The target is a DUF4279 domain-containing protein, or possibly one domain of it. The site is mostly β-strand, with hydrophobic side chains lying among several arginines, and the binder is a nanobody.

Target sequence: MYPYDYRISLVVQHPVCSSADIAARLGLERGFFRDVGTDLLDGDGHLIRVHGFTRVSFELAAGKDGWLMDAWPQVVEILQARLGVIQALNQEGAEIGLRIAVFGKQAWAGFVLDDALVKLMADLRLGFHVETYFPDPPADPGTDDDA

Starting nanobody: QVQLQESGGGLVQAGGSLRLSCAASERTSDIFAMGWFRQGPGKEREFAAAIRFSSGGTYYADSVKGRFTISRDNDKNTVYLQMNSLKPDDTAVYYCAAELFVLGGNPDNDDEYDYWGQGTQVTVSS

Modelled complex:
């Protein structure tokens, strides 16, 4: 199995809590965030939209030239320490999940899920999202010219 | 955190072409999709085109299919909208948007986009 780069994040979407409050409750540092009720304006000051919910990410693990399965114990430990907070967020109407990004360098990338992780995801009602990013195939110099 | 900068808008005659660009201010490997929305005079904002960074899959509104092409720079968080065969009805402010997370929504839904640019004016004269 070829090594790859990866990133594993806990993502919380919340109808009313700010990302700062969510971060304090989880005891984790925010990555990306946007807060419910914040305005997005165009250059003339006109409202494009008001964010209807908070989105915030928390990086749980990342690696270069590695494998996701080496990170599972760390992810499990982080989630297990936070069972009550995650359950409370769910009760408040949050949508919570793991986002896994895999940056493949070869034709193949793979991983095996840990039984403990699968159980935690089910118990905590976590969404599970995997995005894979592989290099585009080399362009054939003759395919763009129909001549 | 992420700032989007549009460029390439302007005035063009019907049948002409323009190329819009949108660059993210920070390097991030997390961008799932980037897209373009537009708002014409007296109209609601509507979807124009989007591209997913993972697959390279492209999506177009019916009103622009065959005339607009969205593409990305393979090494940068930059997207381009090539607009050909422009019509007066294409006159609008064009907004770039970026989605950092997959939450199961459609790429044509503006609620799925986490960052937005300030817009660039495209005016197509008859």
């Amino acid at each position: 199995m070829y090594p790859y780069d990866y990133r594993i994040s806990l993502v919380v979407q919340h109808p009313v809590c700010s990302s700062a409050d969510i971060a304090a409750r989880l005891g984790l540092e925010r990555g990306f965030f946007r807060d419910v009720g914040t305005d997005l304006l165009d250059g003339d000051g006109h409202l494009i939209r008001v964010h209807g919910f908070t989105r915030v990410s928390f990086e749980l693990a990342a690696g270069k030239d590695g494998w996701l399965m080496d990170a599972w114990p760390q992810v499990v430990e982080i989630l297990q320490a936070r069972l009550g907070v995650i359950q409370a967020l769910n009760q408040e109407g949050a949508e919570i999940g793991l986002r896994i990004a895999v940056f493949g360098k070869q034709a193949w990338a793979g991983f095996v899920l840990d039984d403990a992780l699968v159980k935690l995801m089910a118990d905590l009602r976590l969404g599970f999202h995997v995005e894979t990013y592989f290099p585009d195939p080399p362009a054939d110099p003759g395919t763009d010219d129909d001549a | 955190q992420v700032q989007l900068q549009e460029s390439g808008g302007g005035l063009v005659q019907a049948g002409g072409s323009l190329r819009l660009s949108c660059a993210a201010s920070e390097r991030t490997s997390d961008i799932f999709a980037m897209g373009w929305f537009r708002q014409g005079p007296g109209k609601e904002r509507e979807f124009a085109a989007a591209i997913r960074f993972s697959s390279g899959g492209t999506y177009y509104a019916d009103s622009v299919k065959g005339r607009f092409t969205i593409s990305r720079d393979n090494d940068k968080n930059t997207v381009y909208l090539q607009m050909n065969s422009l019509k007066p009805d294409d006159t609008a402010v064009y907004y770039c948007a970026a989605e950092l997370f997959v939450l199961g929504g459609n790429p044509d839904n503006d609620d799925e986009y986490d960052y937005w640019g300030q817009g660039t004016q495209v005016t197509v004269s008859s």

Numbering is sequential along each chain, not an antibody scheme. All structures and binding outcomes here come from computation, not experiment.

At the start, the binder's CDR3 lays F101 against target V11, F32, R55, S57 and R99, while its D111, E112 and D114 pair with target arginines. CDR1 reaches target R7, CDR2 meets target E131, and the framework rests on target L40 and I48. This design is the current lead until a candidate outranks it.

The first candidate combines L to S at position 103 with D to E at position 111, both in CDR3. The leucine touches target Q13, and the aspartate forms a salt bridge with target R49. The pair ranks worse and is dropped. No reliable pose emerges, and the effects of the two mutations cannot be separated.

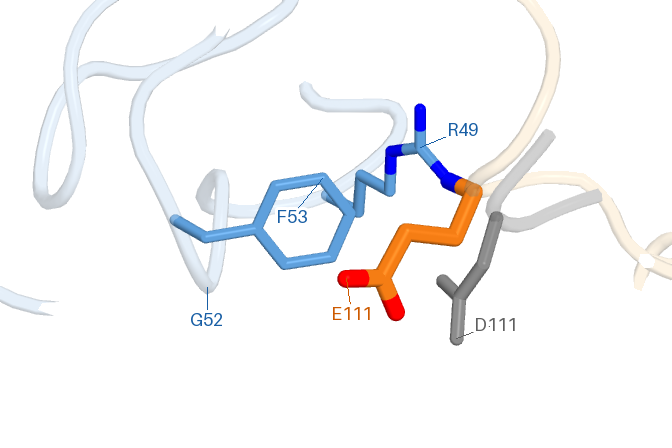
D to E at position 111 beside target R49, G52 and F53, with the old side chain gray, the new one orange and target residues blue. Throughout, dashed lines are the polar contacts of just the one model drawn; the text goes by what most predictions agree on, which may be fewer bonds.

Next is D to N at position 111 alone, changing that same partner of target R49. This is predicted to impair binding. The complex cannot be modelled with confidence, but asparagine keeps roughly the shape without the charge, so the missing salt bridge is a plausible cause.

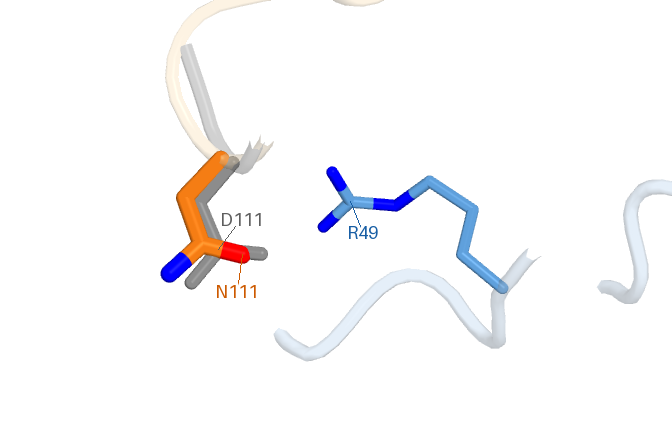
D to N at position 111 near target R49, with the variant laid onto the earlier pose.

D to Y at position 114 replaces a CDR3 aspartate that lies against target F32 and pairs with target R34 and R55. The result is a poorer predicted binder, with no dependable pose. A bulky neutral ring probably cannot substitute for an acid between two arginines.

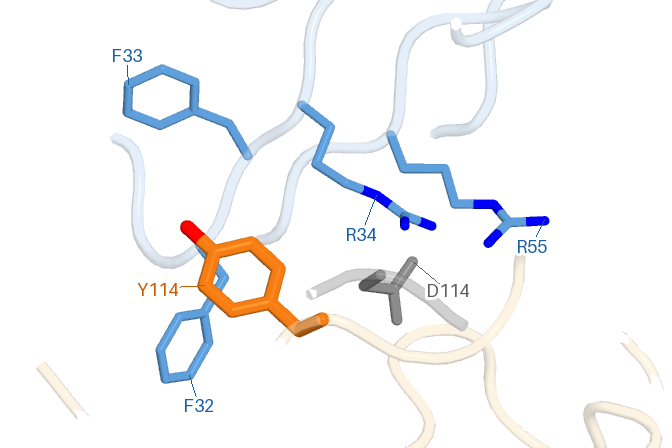
D to Y at position 114 with target F32, F33, R34 and R55.

L to R at position 103 puts a long, charged side chain where leucine meets target Q13. It ranks worse, so the starting design remains the current lead. The pose is too uncertain to explain why, though a positive charge may be unwelcome on this arginine-rich surface.

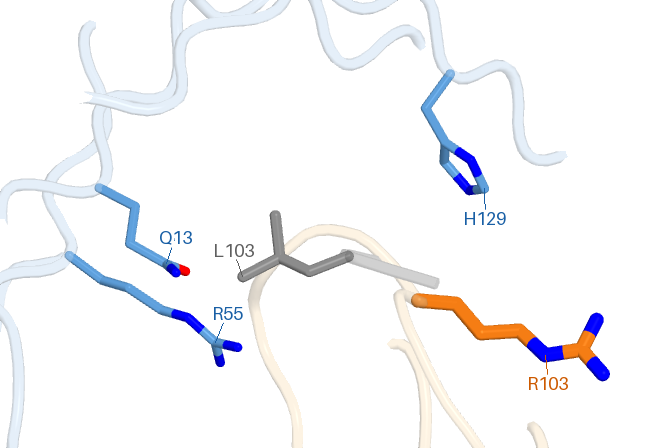
L to R at position 103, laid onto the earlier pose, near target Q13, R55 and H129.

Another candidate pairs S to Y at position 29 with E to Y at position 112. The CDR1 serine hydrogen-bonds to target R7 and touches target F103, while the CDR3 glutamate has a salt bridge and a backbone hydrogen bond with target R55. The modelled interaction gets stronger, and this becomes the current lead. Binder Y112 keeps the backbone bond and trades the salt bridge for packing against target F53. Binder Y29 only grazes target R99, and framework N74 gains a hydrogen bond to target D136. The aromatic contact may explain the gain, but neither mutation is tested alone.

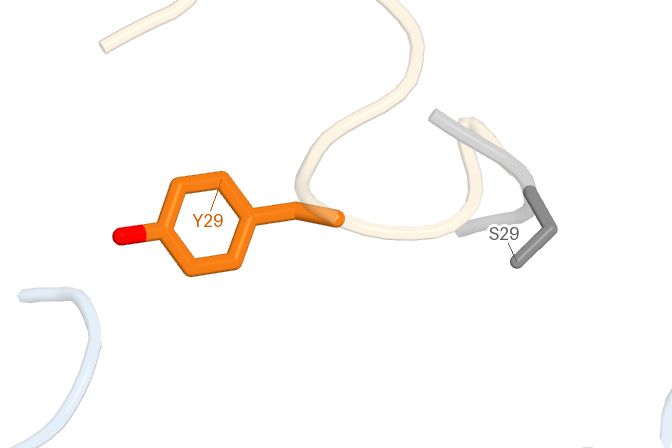
S to Y at position 29, with the old binder laid onto the new pose and no target residue close enough to draw.

L to A at position 100 trims a CDR3 residue that now touches target F32 and makes a backbone hydrogen bond to target R99. The mutation is expected to hurt and is not kept. Alanine finds no lasting contact, and the interface also loses the salt bridge from binder D111 to target R34 and hydrogen bonds from binder N74 and F101. Some bulk here may help seat the whole loop.

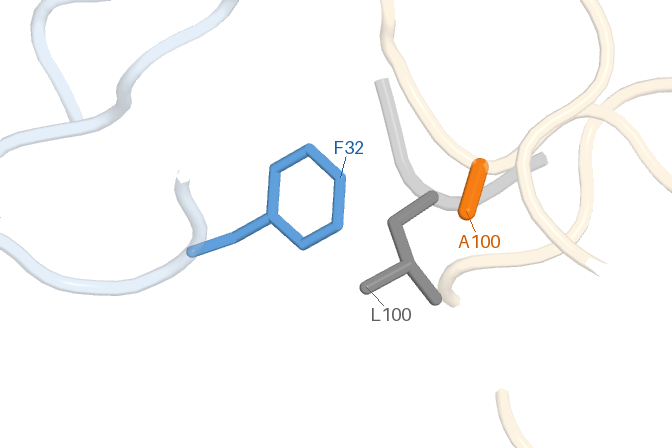
L to A at position 100 beside target F32.

D to N at position 30 comes together with E to D at position 99. Binder D30, in CDR1, touches target F103 and has a backbone hydrogen bond to target R99; binder E99, in CDR3, pairs with target R55. The ranking is about the same, and the current lead stays. The shorter acid keeps its salt bridge, while the asparagine just brushes target R99 and Y133. Binder F101 gains contact with target V12 and binder S54 loses its hydrogen bond to target E131, so gains and losses may cancel.

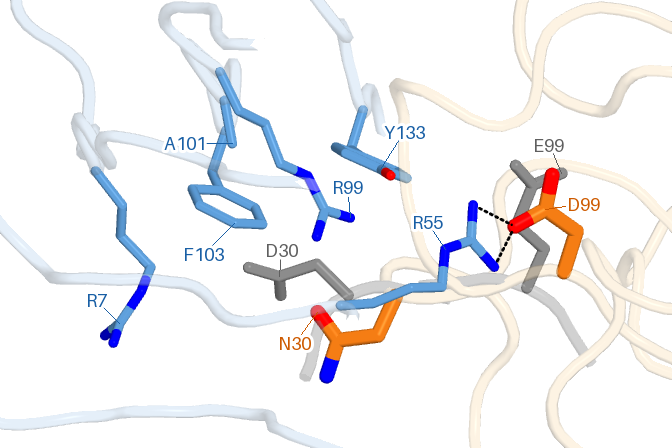
D to N at position 30 and E to D at position 99, with target R7, R55, R99, F103 and Y133.

Then comes D to Y at position 111. In the current lead, this aspartate pairs with target R34 and R49, touches target F53 and hydrogen-bonds to the backbone of target G52. The candidate is a poorer predicted binder. Tyrosine still touches F53 and makes a backbone hydrogen bond to R49, but both salt bridges go, as does the one from binder E99 to target R55. As with asparagine, the lost charge is the likely problem.

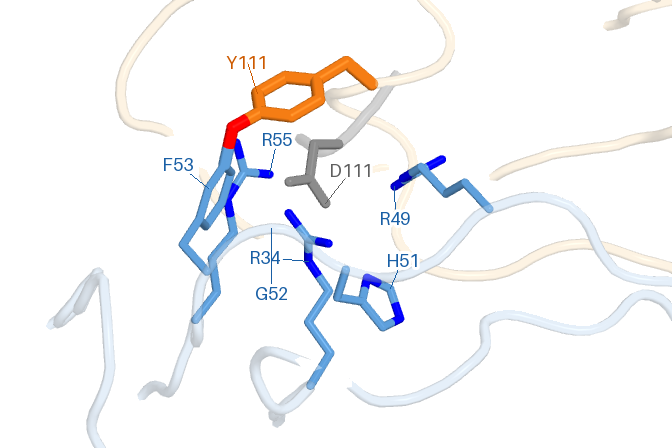
D to Y at position 111 among target R34, R49, G52, F53 and R55.

Next door, D to N at position 110 alters another CDR3 acid paired with target R49. The modelled interaction gets weaker, and the aspartate stays. There is no trustworthy pose to inspect, but so small a change again points to charge.

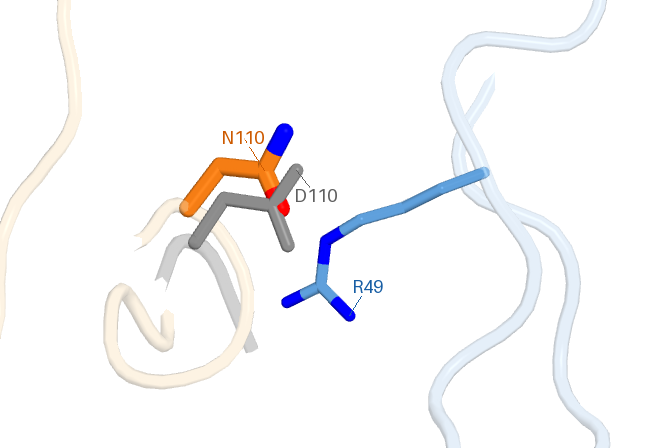
D to N at position 110 beside target R49.

V to A at position 102 shortens a CDR3 residue that sits against target H129 and E131, with a backbone hydrogen bond to the histidine. This is a far better predicted binder and becomes the current lead. Alanine itself hardly contacts target R99 and H129, but its neighbours shift. Binder L100 gains a backbone hydrogen bond to target R55, binder F101 leaves R55 and picks up target S9, and binder L103 reaches target G97. The smaller side chain seems to let the loop settle against the strands.

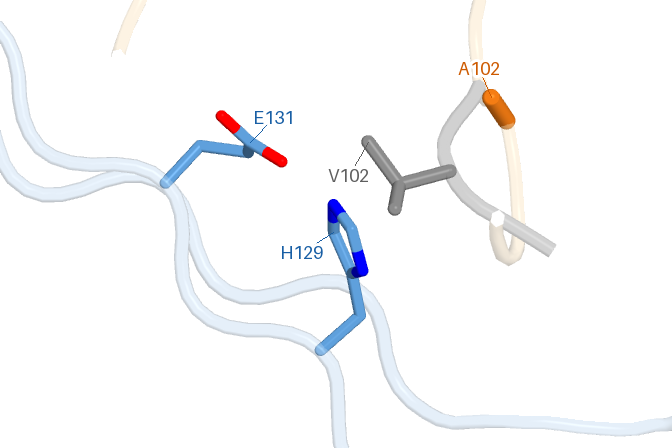
V to A at position 102 near target H129 and E131.

L to F at position 103 changes a leucine now nestled among target V11, Q13, E95, I96 and G97. It ranks far worse and is discarded. Phenylalanine touches the same residues, but hydrogen bonds disappear from binder L100 to target R55 and from binder S54 to target E131. The rigid ring may fit only by displacing other parts of the interface.

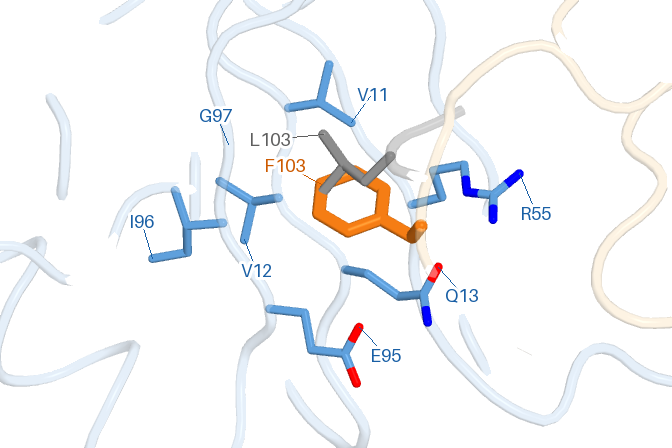
L to F at position 103 with target V11, Q13, R55, E95, I96 and G97.

L to V at position 100 revisits the leucine that touches target F32 and has a backbone hydrogen bond to target R55. It is predicted to improve binding and joins the current lead. Valine keeps both interactions, so the contacts do not explain the gain. Its β-branch might steady the backbone while retaining packing that alanine cannot supply.

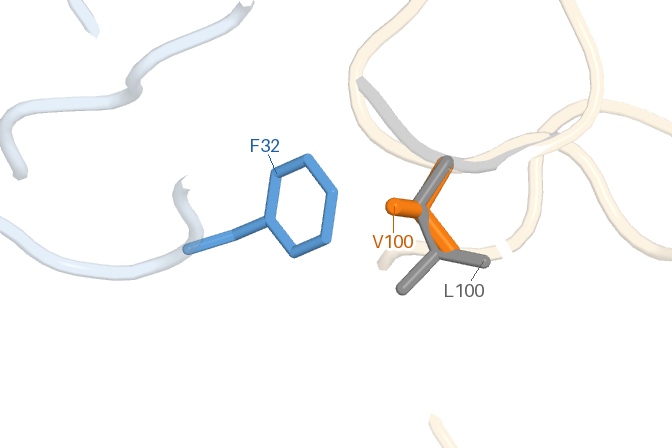
L to V at position 100 beside target F32.

With D to V at position 114, a hydrophobic residue replaces the aspartate that touches target F32 and bridges target R34 and R55. The modelled interaction gets much weaker, and the current lead stands. No convincing pose results, but valine and tyrosine both remove the charge, which suggests that the salt bridges matter.

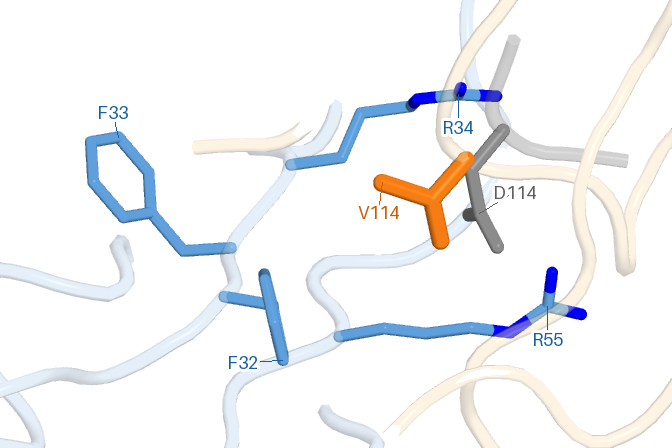
D to V at position 114 with target F32, F33, R34 and R55.

F to Y at position 32 adds a hydroxyl to the binder's CDR1 ring that rests on target E131. Predicted binding is essentially unchanged, and the mutation is not carried forward. Tyrosine keeps that contact, while binder Y29 loses one it has by now made with target F103. The hydroxyl appears to add nothing useful.

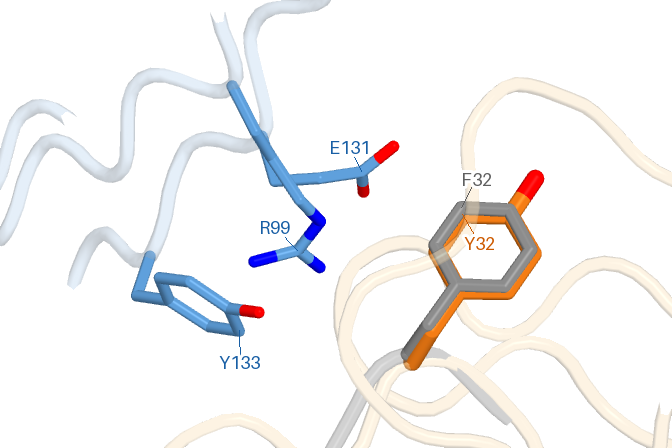
F to Y at binder position 32 near target R99, E131 and Y133.

E to D at position 99, this time alone, shortens the glutamate that lies along target R55 and pairs with it. This is expected to hurt considerably and is not kept. The salt bridge survives, but binder V100 loses its backbone hydrogen bond to R55, and binder F101 moves from target S9 and S57 toward target V12, R55 and V56. The earlier candidate containing this mutation made little difference, so the remodelled loop may depend more on glutamate's reach, although that candidate also changed position 30.

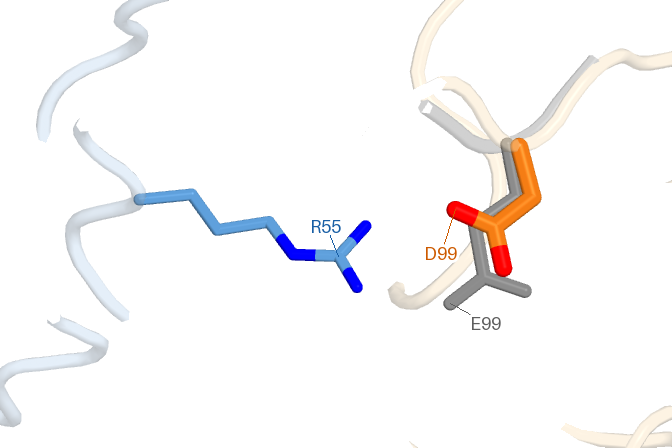
E to D at position 99 beside target R55.

The best design overall carries S to Y at position 29, L to V at position 100, V to A at position 102 and E to Y at position 112. It ranks far better than the start, and its interface is predicted with confidence.

Final nanobody: QVQLQESGGGLVQAGGSLRLSCAASERTYDIFAMGWFRQGPGKEREFAAAIRFSSGGTYYADSVKGRFTISRDNDKNTVYLQMNSLKPDDTAVYYCAAEVFALGGNPDNDDYYDYWGQGTQVTVSS

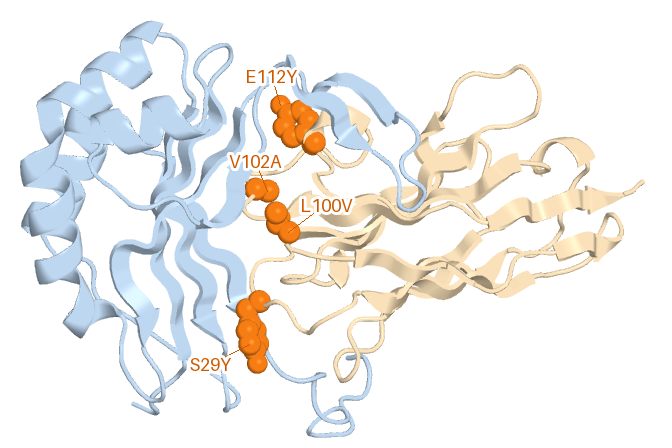
The whole final complex, with the target pale blue, the binder pale orange and side chains that differ from the start as orange spheres.

Against this target, the predictions favor a CDR3 that combines well-placed acids with a closely fitted hydrophobic stretch. The acids are binder E99 facing target R55, binder D110 facing target R49, binder D111 between target R34 and R49, and binder D114 between target R34 and R55. Position 112 can do without its charge, since tyrosine against target F53 is favored there, at least alongside binder Y29.

In the hydrophobic stretch, the models prefer valine at position 100 against target F32, a small alanine at 102, and leucine at 103 against target V11, Q13 and G97. Binder F101 is central to this packing but is never varied. The same lack of testing applies to the supporting contacts from binder R52 and S54 to target E131, and from framework W116 to target L40 and I48. The predictions argue against neutralizing binder positions 110, 111 or 114, cutting 100 down to alanine, putting arginine or phenylalanine at 103, and shortening E99 in the final loop.